# Nanobody variants against a Sophophora single domain-containing protein

Target, a single domain-containing protein from Sophophora: MHFAGILLVLSALFLAGTEADSMQAVFSDPEHPGKCVIDGLILSDGQWIRHPKMCALLWCGRNSIGGIHICGKVSPPPGSRFGEYTDPKADYPACCRREIIE

Starting nanobody, numbered sequentially along the chain: QVQLQESGGGLVQPGGSLRLSCAASGFTSKNAYDSWVRQAPGEGREWVSAISVANGRTYYADSVKGRFTIARDNVKNTLYLLMDSLKSDDTAVYYCARLDLNINAGEAELIWGQGTQVTVSS

Folding the sequences together gives this model.
Amino acid sequence: MHFAGILLVLSALFLAGTEADSMQAVFSDPEHPGKCVIDGLILSDGQWIRHPKMCALLWCGRNSIGGIHICGKVSPPPGSRFGEYTDPKADYPACCRREIIE
Amino acid sequence: QVQLQESGGGLVQPGGSLRLSCAASGFTSKNAYDSWVRQAPGEGREWVSAISVANGRTYYADSVKGRFTIARDNVKNTLYLLMDSLKSDDTAVYYCARLDLNINAGEAELIWGQGTQVTVSS
């Protein structure tokens, strides 16, 4: 299980019923100094946004260091499978919850 | 199911060069980032470099700028890291990773390789 990977996320956001993964990098762009450009989205230092099209949380800090938190990849209980996302339009991480189908 | 496998690590003297490869099997969405992350003994993971599959834009940690080059061969579905001017501080296990932002499936996925050892020692 991974909550925000090995890098502990100090935010108050916790995944309900899911695990989290994250990636951090320097997302600098010469046309947007001091900002992060992630998946075509421009974030200022200190900004956190929900990705407009998927269940993910983007953030930007100093020196164009930023990242993305995504829903964790876990297996469903034995003898079951994952169904649909229960609330895919919710804010991250609530949007990560999936139905369990026996 | 994408699987990633690194190769090209080894022992090299300070000032030397190595090229790492990361072969990917399976489909690659156009909306992905391929990256290199390293972990030295007794330390946490350190992000090294990334490349956007969509537009080819490259990103580097300050500790490797000017010495390392990330590249991707889209036909071979292979990620490379060309490491020049290697220092002892570059000694680590190097992992490739893929962050796939597959909007059509409504799901993002982070996939890791098994790692390849790079040792810089005189």

All structures and binding outcomes here are computational predictions, and none has been measured.

## R57K and Y59M

Q: Would swapping the starting nanobody for the R57K/Y59M variant improve predicted binding?

A: Yes, it is an improvement. In CDR2, K57 keeps arginine's salt bridge with target D29 and adds a hydrogen bond to the backbone of target S28. M59 lies against target V26 and F27, as tyrosine does. Elsewhere, binder Y33 gains contact with target M23, while binder I103 eases away from target M54. The added hydrogen bond may help, but neither mutation can be credited separately. This variant becomes the working design.

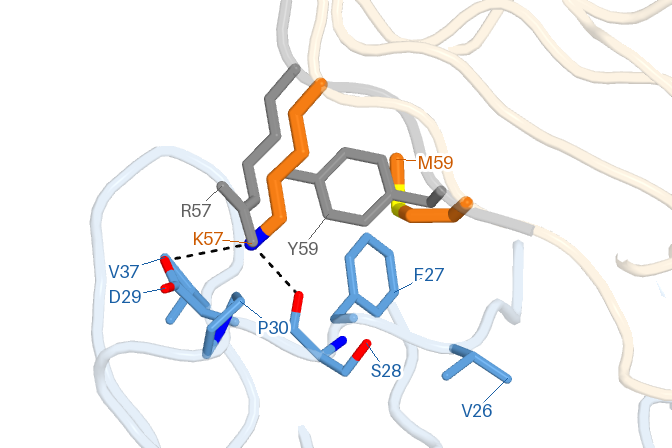
Y59M and R57K beside target V26, F27, S28 and D29, with old side chains in gray, new ones in orange and target residues in blue. The close-ups each come from a single predicted structure, whose polar contacts are dashed; the text follows the consensus of the predictions, so the two can differ.

## M59Y and L101F

Q: Would M59Y with L101F count as an affinity-maturing change?

A: No, the pair is predicted to erode affinity severely. In the working design, M59 covers target V26 and F27, and L101 in CDR3 rests against target D39 and M54. The variant has no reliable modelled placement. Since the starting nanobody accommodates tyrosine at 59, the bulkier ring at 101 is the likelier problem. Neither mutation is kept.

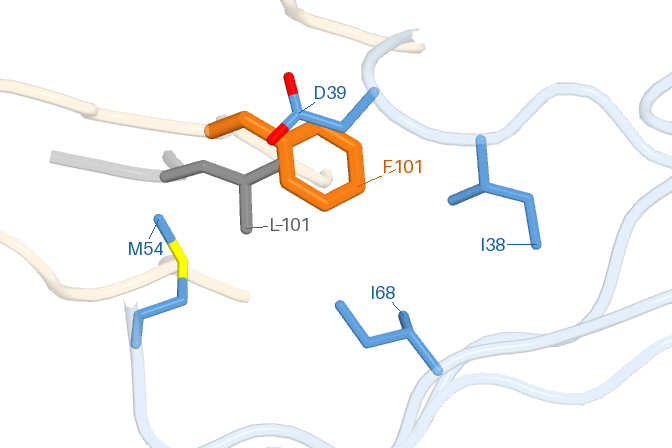
L101F with target I38, D39, M54 and I68.

## Y33R and E109D

Q: In which direction do Y33R and E109D push predicted binding?

A: Sharply downward. Y33 in CDR1 touches target M23 and F27 and hydrogen-bonds to the backbone of target D39, while E109 in CDR3 forms a salt bridge with target K73. Arginine may be a poor substitute for a ring against nonpolar side chains, and aspartate has less reach than glutamate. With no dependable model of the complex, the cause stays open, and both mutations are dropped.

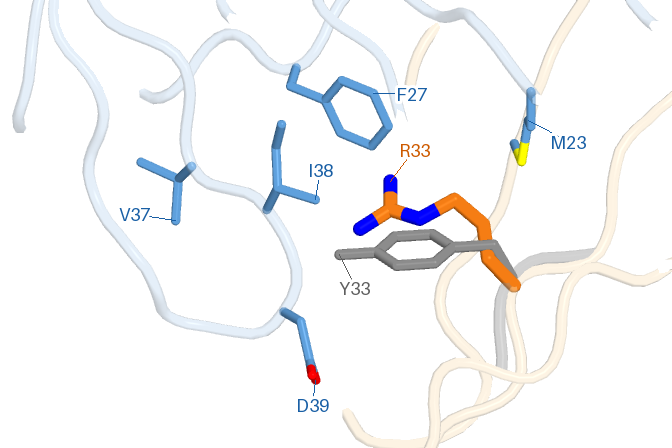
Y33R, with the variant laid onto the earlier design's pose, near target M23, F27 and D39.

## M59Y and I103Y

Q: Does the M59Y/I103Y variant retain, exceed or fall short of the working design's predicted binding?

A: It exceeds it by a wide margin. I103 in CDR3 only grazes target M54, whereas Y103 lies against target D39, K53 and M54 and hydrogen-bonds to that aspartate. Binder G106 also gains a backbone-to-backbone hydrogen bond with target C55. Y59 contacts target F27, where methionine also reaches target V26.

Tyrosine's broad ring and polar tip plausibly suit the mixed surface facing position 103, though its effect is not isolated here. Both mutations join the working design.

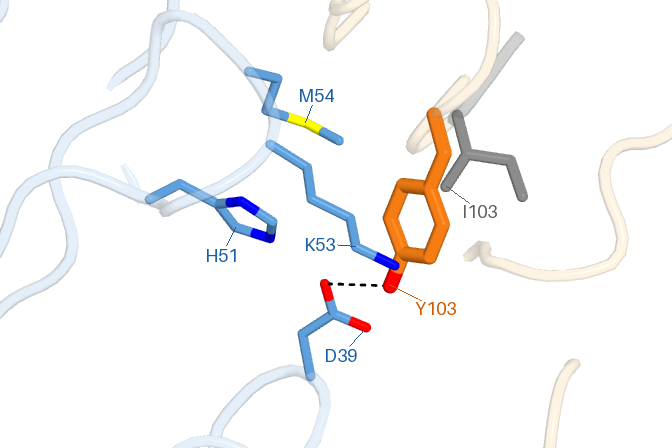
I103Y with target D39, H51, K53 and M54.

## L101N

Q: Is the L101N variant expected to bind worse than the working design?

A: Yes, much worse. L101 sits against target D39 and M54, and with asparagine there the nanobody cannot be placed with confidence. Asparagine is similar in size but polar. Together with the phenylalanine variant, this suggests that the site favors both leucine's hydrophobicity and its shape. L101 stays.

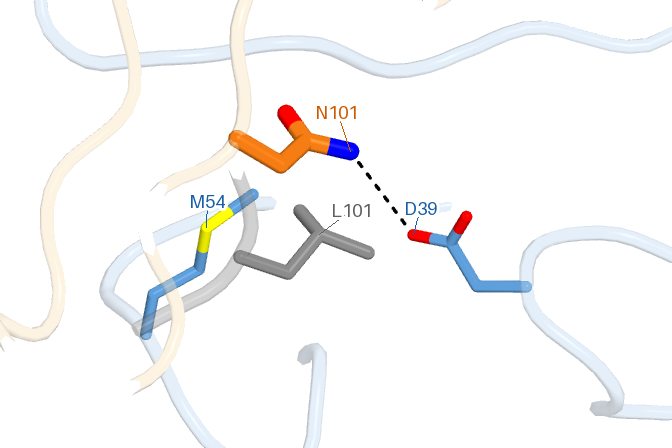
L101N with target D39 and M54.

## Y103R and E109K

Q: Does the Y103R/E109K variant lose or gain affinity relative to the working design?

A: It loses a great deal of predicted affinity. R103 forms a salt bridge with target D39 but gives up tyrosine's packing against target D39, K53 and M54. K109 loses the salt bridge to target K73 and merely brushes target I70, and binder E107 stops packing against target Y85. The missing ring, a positive charge near the target's lysine, or both could be responsible. Neither mutation is kept.

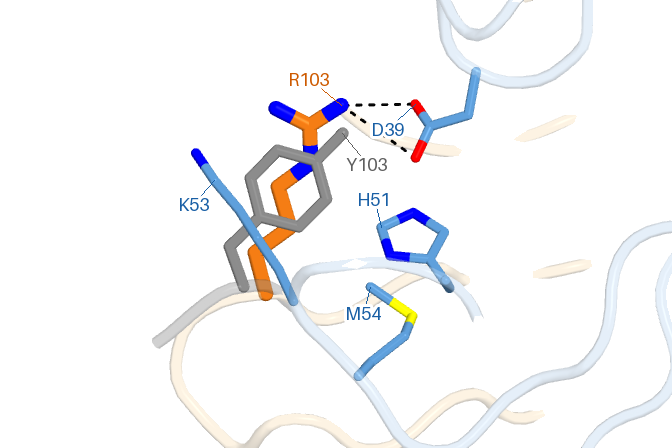
Y103R with target D39, H51, K53 and M54.

## A108M

Q: Would replacing the working design with the A108M variant improve predicted binding?

A: No, it is a large setback. A108 in CDR3 touches target I70, while methionine reaches target H51, M54, A56, I68 and I70. However, binder Y103 loses its packing against target D39. The longer side chain may crowd the loop out of a favorable arrangement despite touching more of the target. Alanine stays.

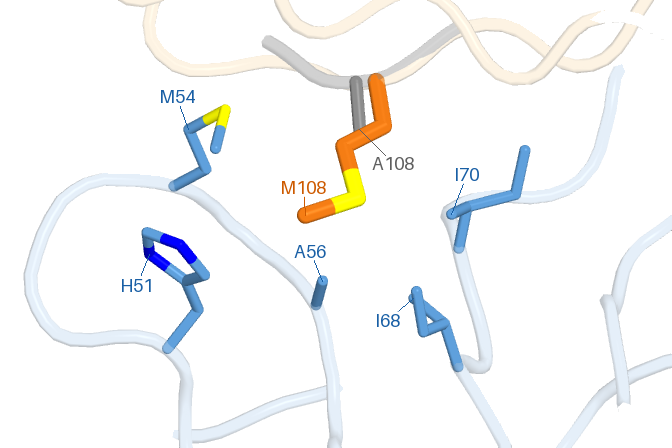
A108M with target H51, M54, A56, I68 and I70.

## E109Q

Q: Would E109Q be considered an affinity-maturing mutation?

A: No, predicted affinity stays about flat. Glutamate lies against target K73 and forms a salt bridge with it, whereas neutral glutamine loses both interactions and only skims target I70. The bridge therefore seems to contribute little, as is common when water competes for charged groups. The working design keeps E109.

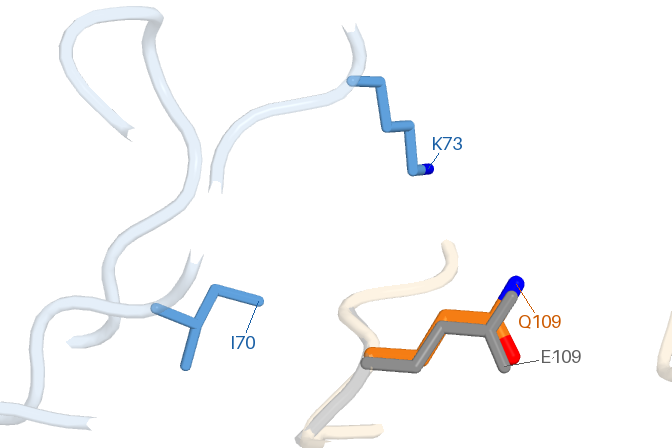
E109Q with target I70 and K73.

## L99N and Y103W

Q: Which way do L99N and Y103W move binding?

A: Steeply downward, in the prediction. L99 in CDR3 occupies a hydrophobic patch formed by target M23, I68 and I70, which a polar amide would probably suit poorly. Tryptophan at 103 is larger than tyrosine and has no hydroxyl to offer target D39. The variant yields no trustworthy bound structure, and either mutation could be the cause. Both are discarded.

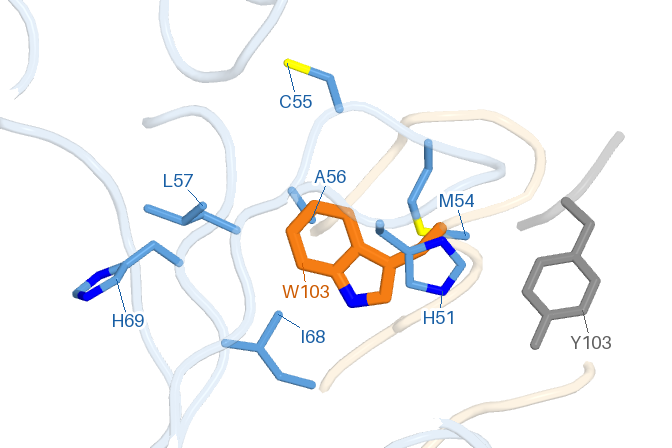
Y103W, with the variant laid onto the earlier design's pose, near target H51, M54, C55 and I68.

## Y103M

Q: Does the Y103M variant match, surpass or fall short of the working design's modelled binding?

A: It falls far short. Methionine keeps contact with target K53 and M54 and adds target H51, but loses the packing and hydrogen bond with target D39. The backbone bond between binder G106 and target C55 also disappears, although binder N31 gains a hydrogen bond to target D39. This single mutation shows that Y103 matters in the model, probably by combining packing with a polar anchor. Tyrosine stays.

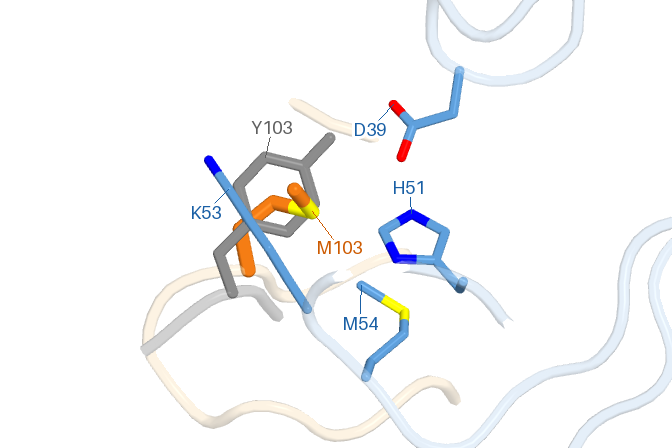
Y103M with target D39, H51, K53 and M54.

## E107L

Q: Is the E107L variant a worse binder than the working design?

A: No, it is predicted to be better. E107 in CDR3 both hydrogen-bonds to target Y85 and lies against it, while leucine keeps only the packing. A nonpolar side chain may suit that aromatic ring better because it avoids the cost of stripping water from a charge. E107L enters the working design.

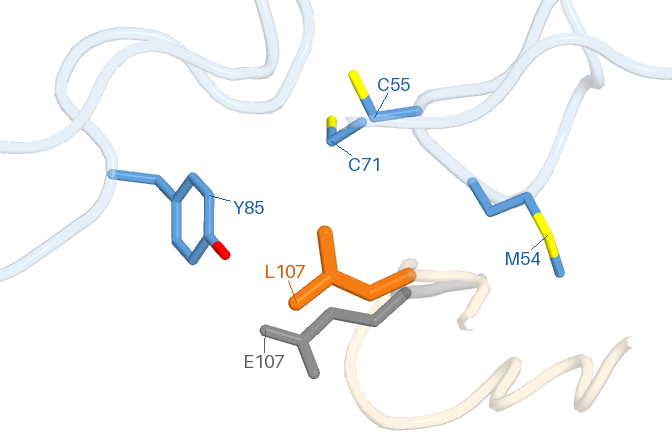
E107L with target M54, C55, C71 and Y85.

## N102S

Q: Does the N102S variant gain or lose predicted affinity?

A: It loses heavily. N102 in CDR3 hardly reaches target M54, and serine makes no lasting target contact, so direct contacts do not explain the drop. Neighboring binder Y103 loses its packing against target D39, hinting that asparagine helps shape the loop. N102 is retained.

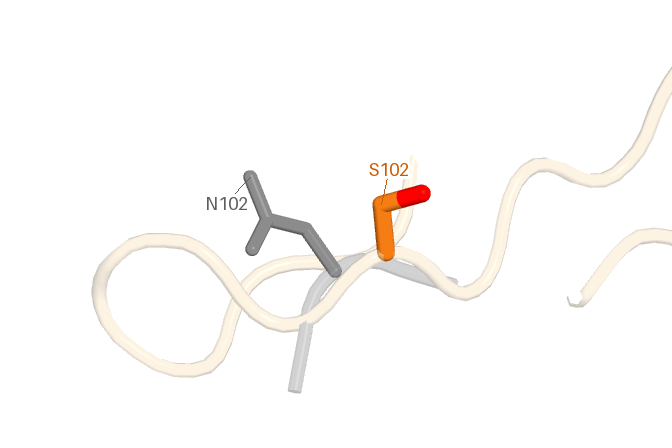
N102S, with no target residue close enough to be drawn.

## L101P and G106E

Q: Would trading the working design for the L101P/G106E variant improve binding?

A: No, a major setback is predicted. In the working design, L101 contacts target D39 and M54, and G106 bonds backbone to backbone with target C55. The variant settles into no convincing bound arrangement. Proline restricts the backbone, and replacing glycine removes flexibility while adding a side chain, so either mutation might distort CDR3. Neither is carried forward.

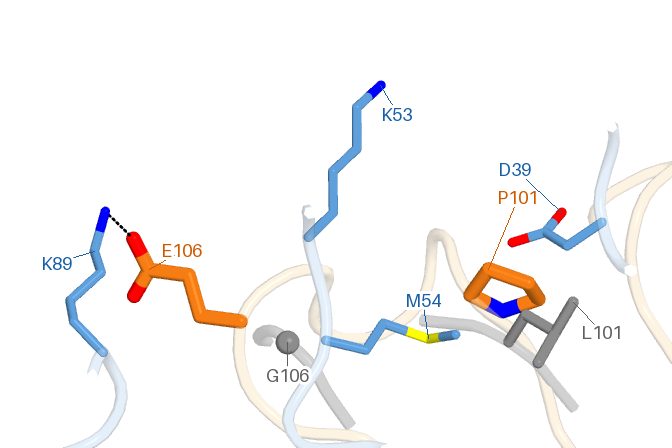
G106E and L101P with target D39, K53, M54 and K89.

## S35P

Q: Does S35P qualify as an affinity-maturing mutation?

A: Yes, it raises predicted affinity. S35 in CDR1 scarcely meets target M23, whereas proline's nonpolar ring rests against it. Binder framework residue W47 also shifts its contacts from target A25 and V26 to target S22 and M23. Better hydrophobic cover for that methionine is a plausible reason for the gain. S35P joins the working design.

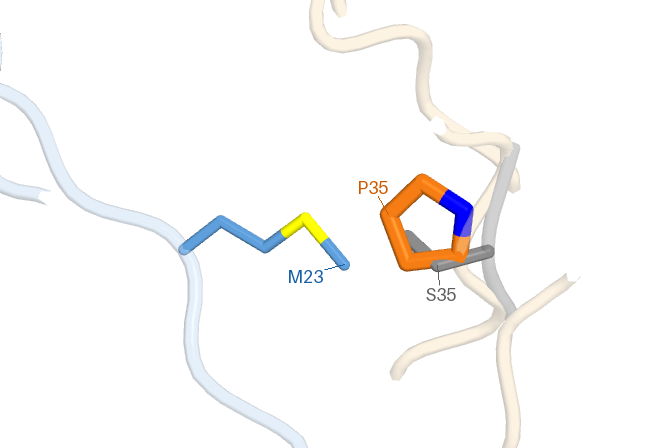
S35P with target M23.

## P35W

Q: In which direction does P35W push computed binding?

A: Downward. Proline touches only target M23, while tryptophan spreads over target M23, Q24, A25 and F27. Binder Y33 loses target M23, and binder W47 moves from target S22 and M23 back to target A25 and V26. Although binder L110 gains contact with target M23, the large ring seems to disturb a better arrangement of its neighbors. Proline stays.

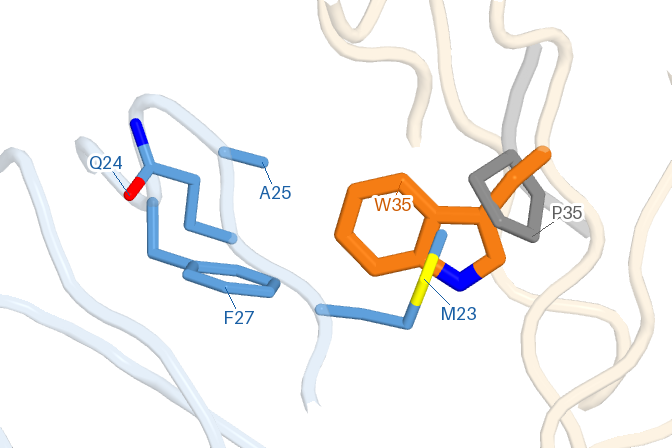
P35W with target M23, Q24, A25 and F27.

## L107Y

Q: Does the L107Y variant retain, exceed or fall short of the working design's predicted binding?

A: It roughly retains it. Leucine contacts target Y85, while tyrosine also reaches target C55, C71 and P88 and hydrogen-bonds to the backbone of target C95. The contacts alone do not explain why this wider reach brings no gain. The working design keeps L107.

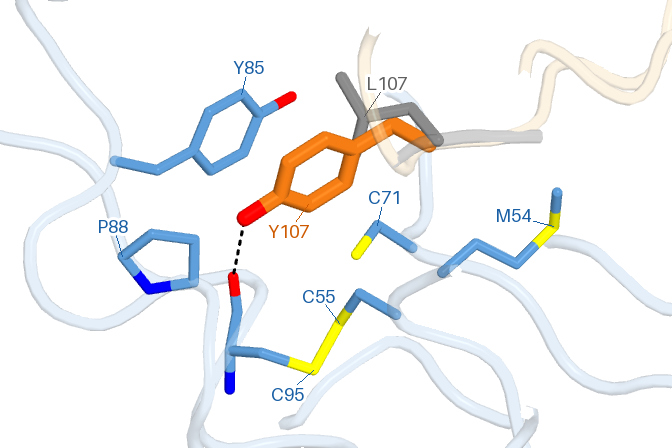
L107Y with target C55, C71, Y85, P88 and C95.

## L99I and G106D

Q: Is the L99I/G106D variant worse at binding than the working design?

A: Yes, it is predicted to be far worse. L99 fits against target M23, I68 and I70, and G106 makes the backbone bond to target C55, but the variant's placement is too uncertain to compare contacts. Both variants that replace G106 fare badly, which suggests a need for glycine. Each carries a second mutation, however, and isoleucine's different branching could matter here. Neither mutation is kept.

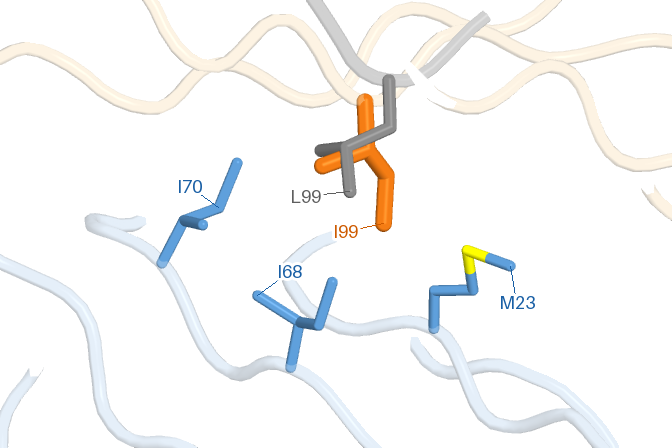
L99I with target M23, I68 and I70.

## S35P, R57K, I103Y and E107L together

The best design overall differs from the starting nanobody by S35P, R57K, I103Y and E107L, with position 59 back at tyrosine. It is predicted to bind far better than the start, through a confidently modelled interface.

Final sequence: QVQLQESGGGLVQPGGSLRLSCAASGFTSKNAYDPWVRQAPGEGREWVSAISVANGKTYYADSVKGRFTIARDNVKNTLYLLMDSLKSDDTAVYYCARLDLNYNAGLAELIWGQGTQVTVSS

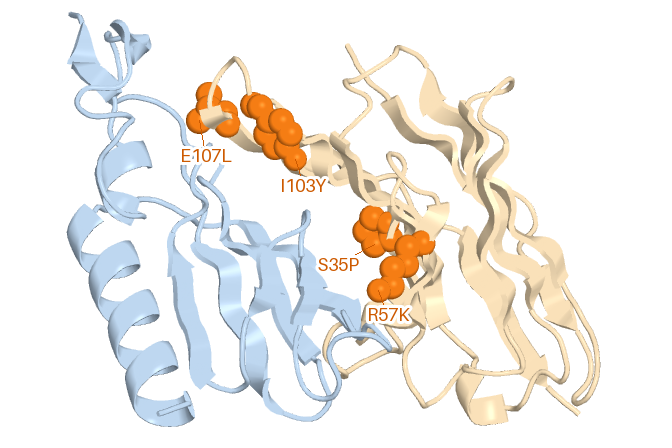
The whole final complex, with the target in pale blue, the binder in pale orange and the side chains that differ from the start as orange spheres.

## What this target wants from a binder

The predictions favor a closely fitted, largely hydrophobic CDR3 face. Tyrosine at 103 supplies a ring for target K53 and M54 and a hydroxyl for target D39. Leucine at 99 covers target M23, I68 and I70, and leucine at 101 meets target D39 and M54. Against target Y85, position 107 does better with leucine than glutamate, and about equally well with tyrosine. Binder N102, a small A108 and probably G106, with its backbone bond to target C55, appear to support the loop. Position 109 accepts glutamate or glutamine.

Outside CDR3, the favored design surrounds target M23 with binder Y33, P35 and W47. Binder Y59 covers target V26 and F27, and binder K57 pairs its positive charge with target D29.

The predictions argue against tryptophan at 35, asparagine at 101, serine at 102 and methionine at 103 or 108. Paired mutations also suggest, less firmly, leaving binder Y33, L99 and G106 alone and avoiding a ring at 101. Reaching more target residues does not by itself improve predicted binding, especially when neighboring side chains lose their fit.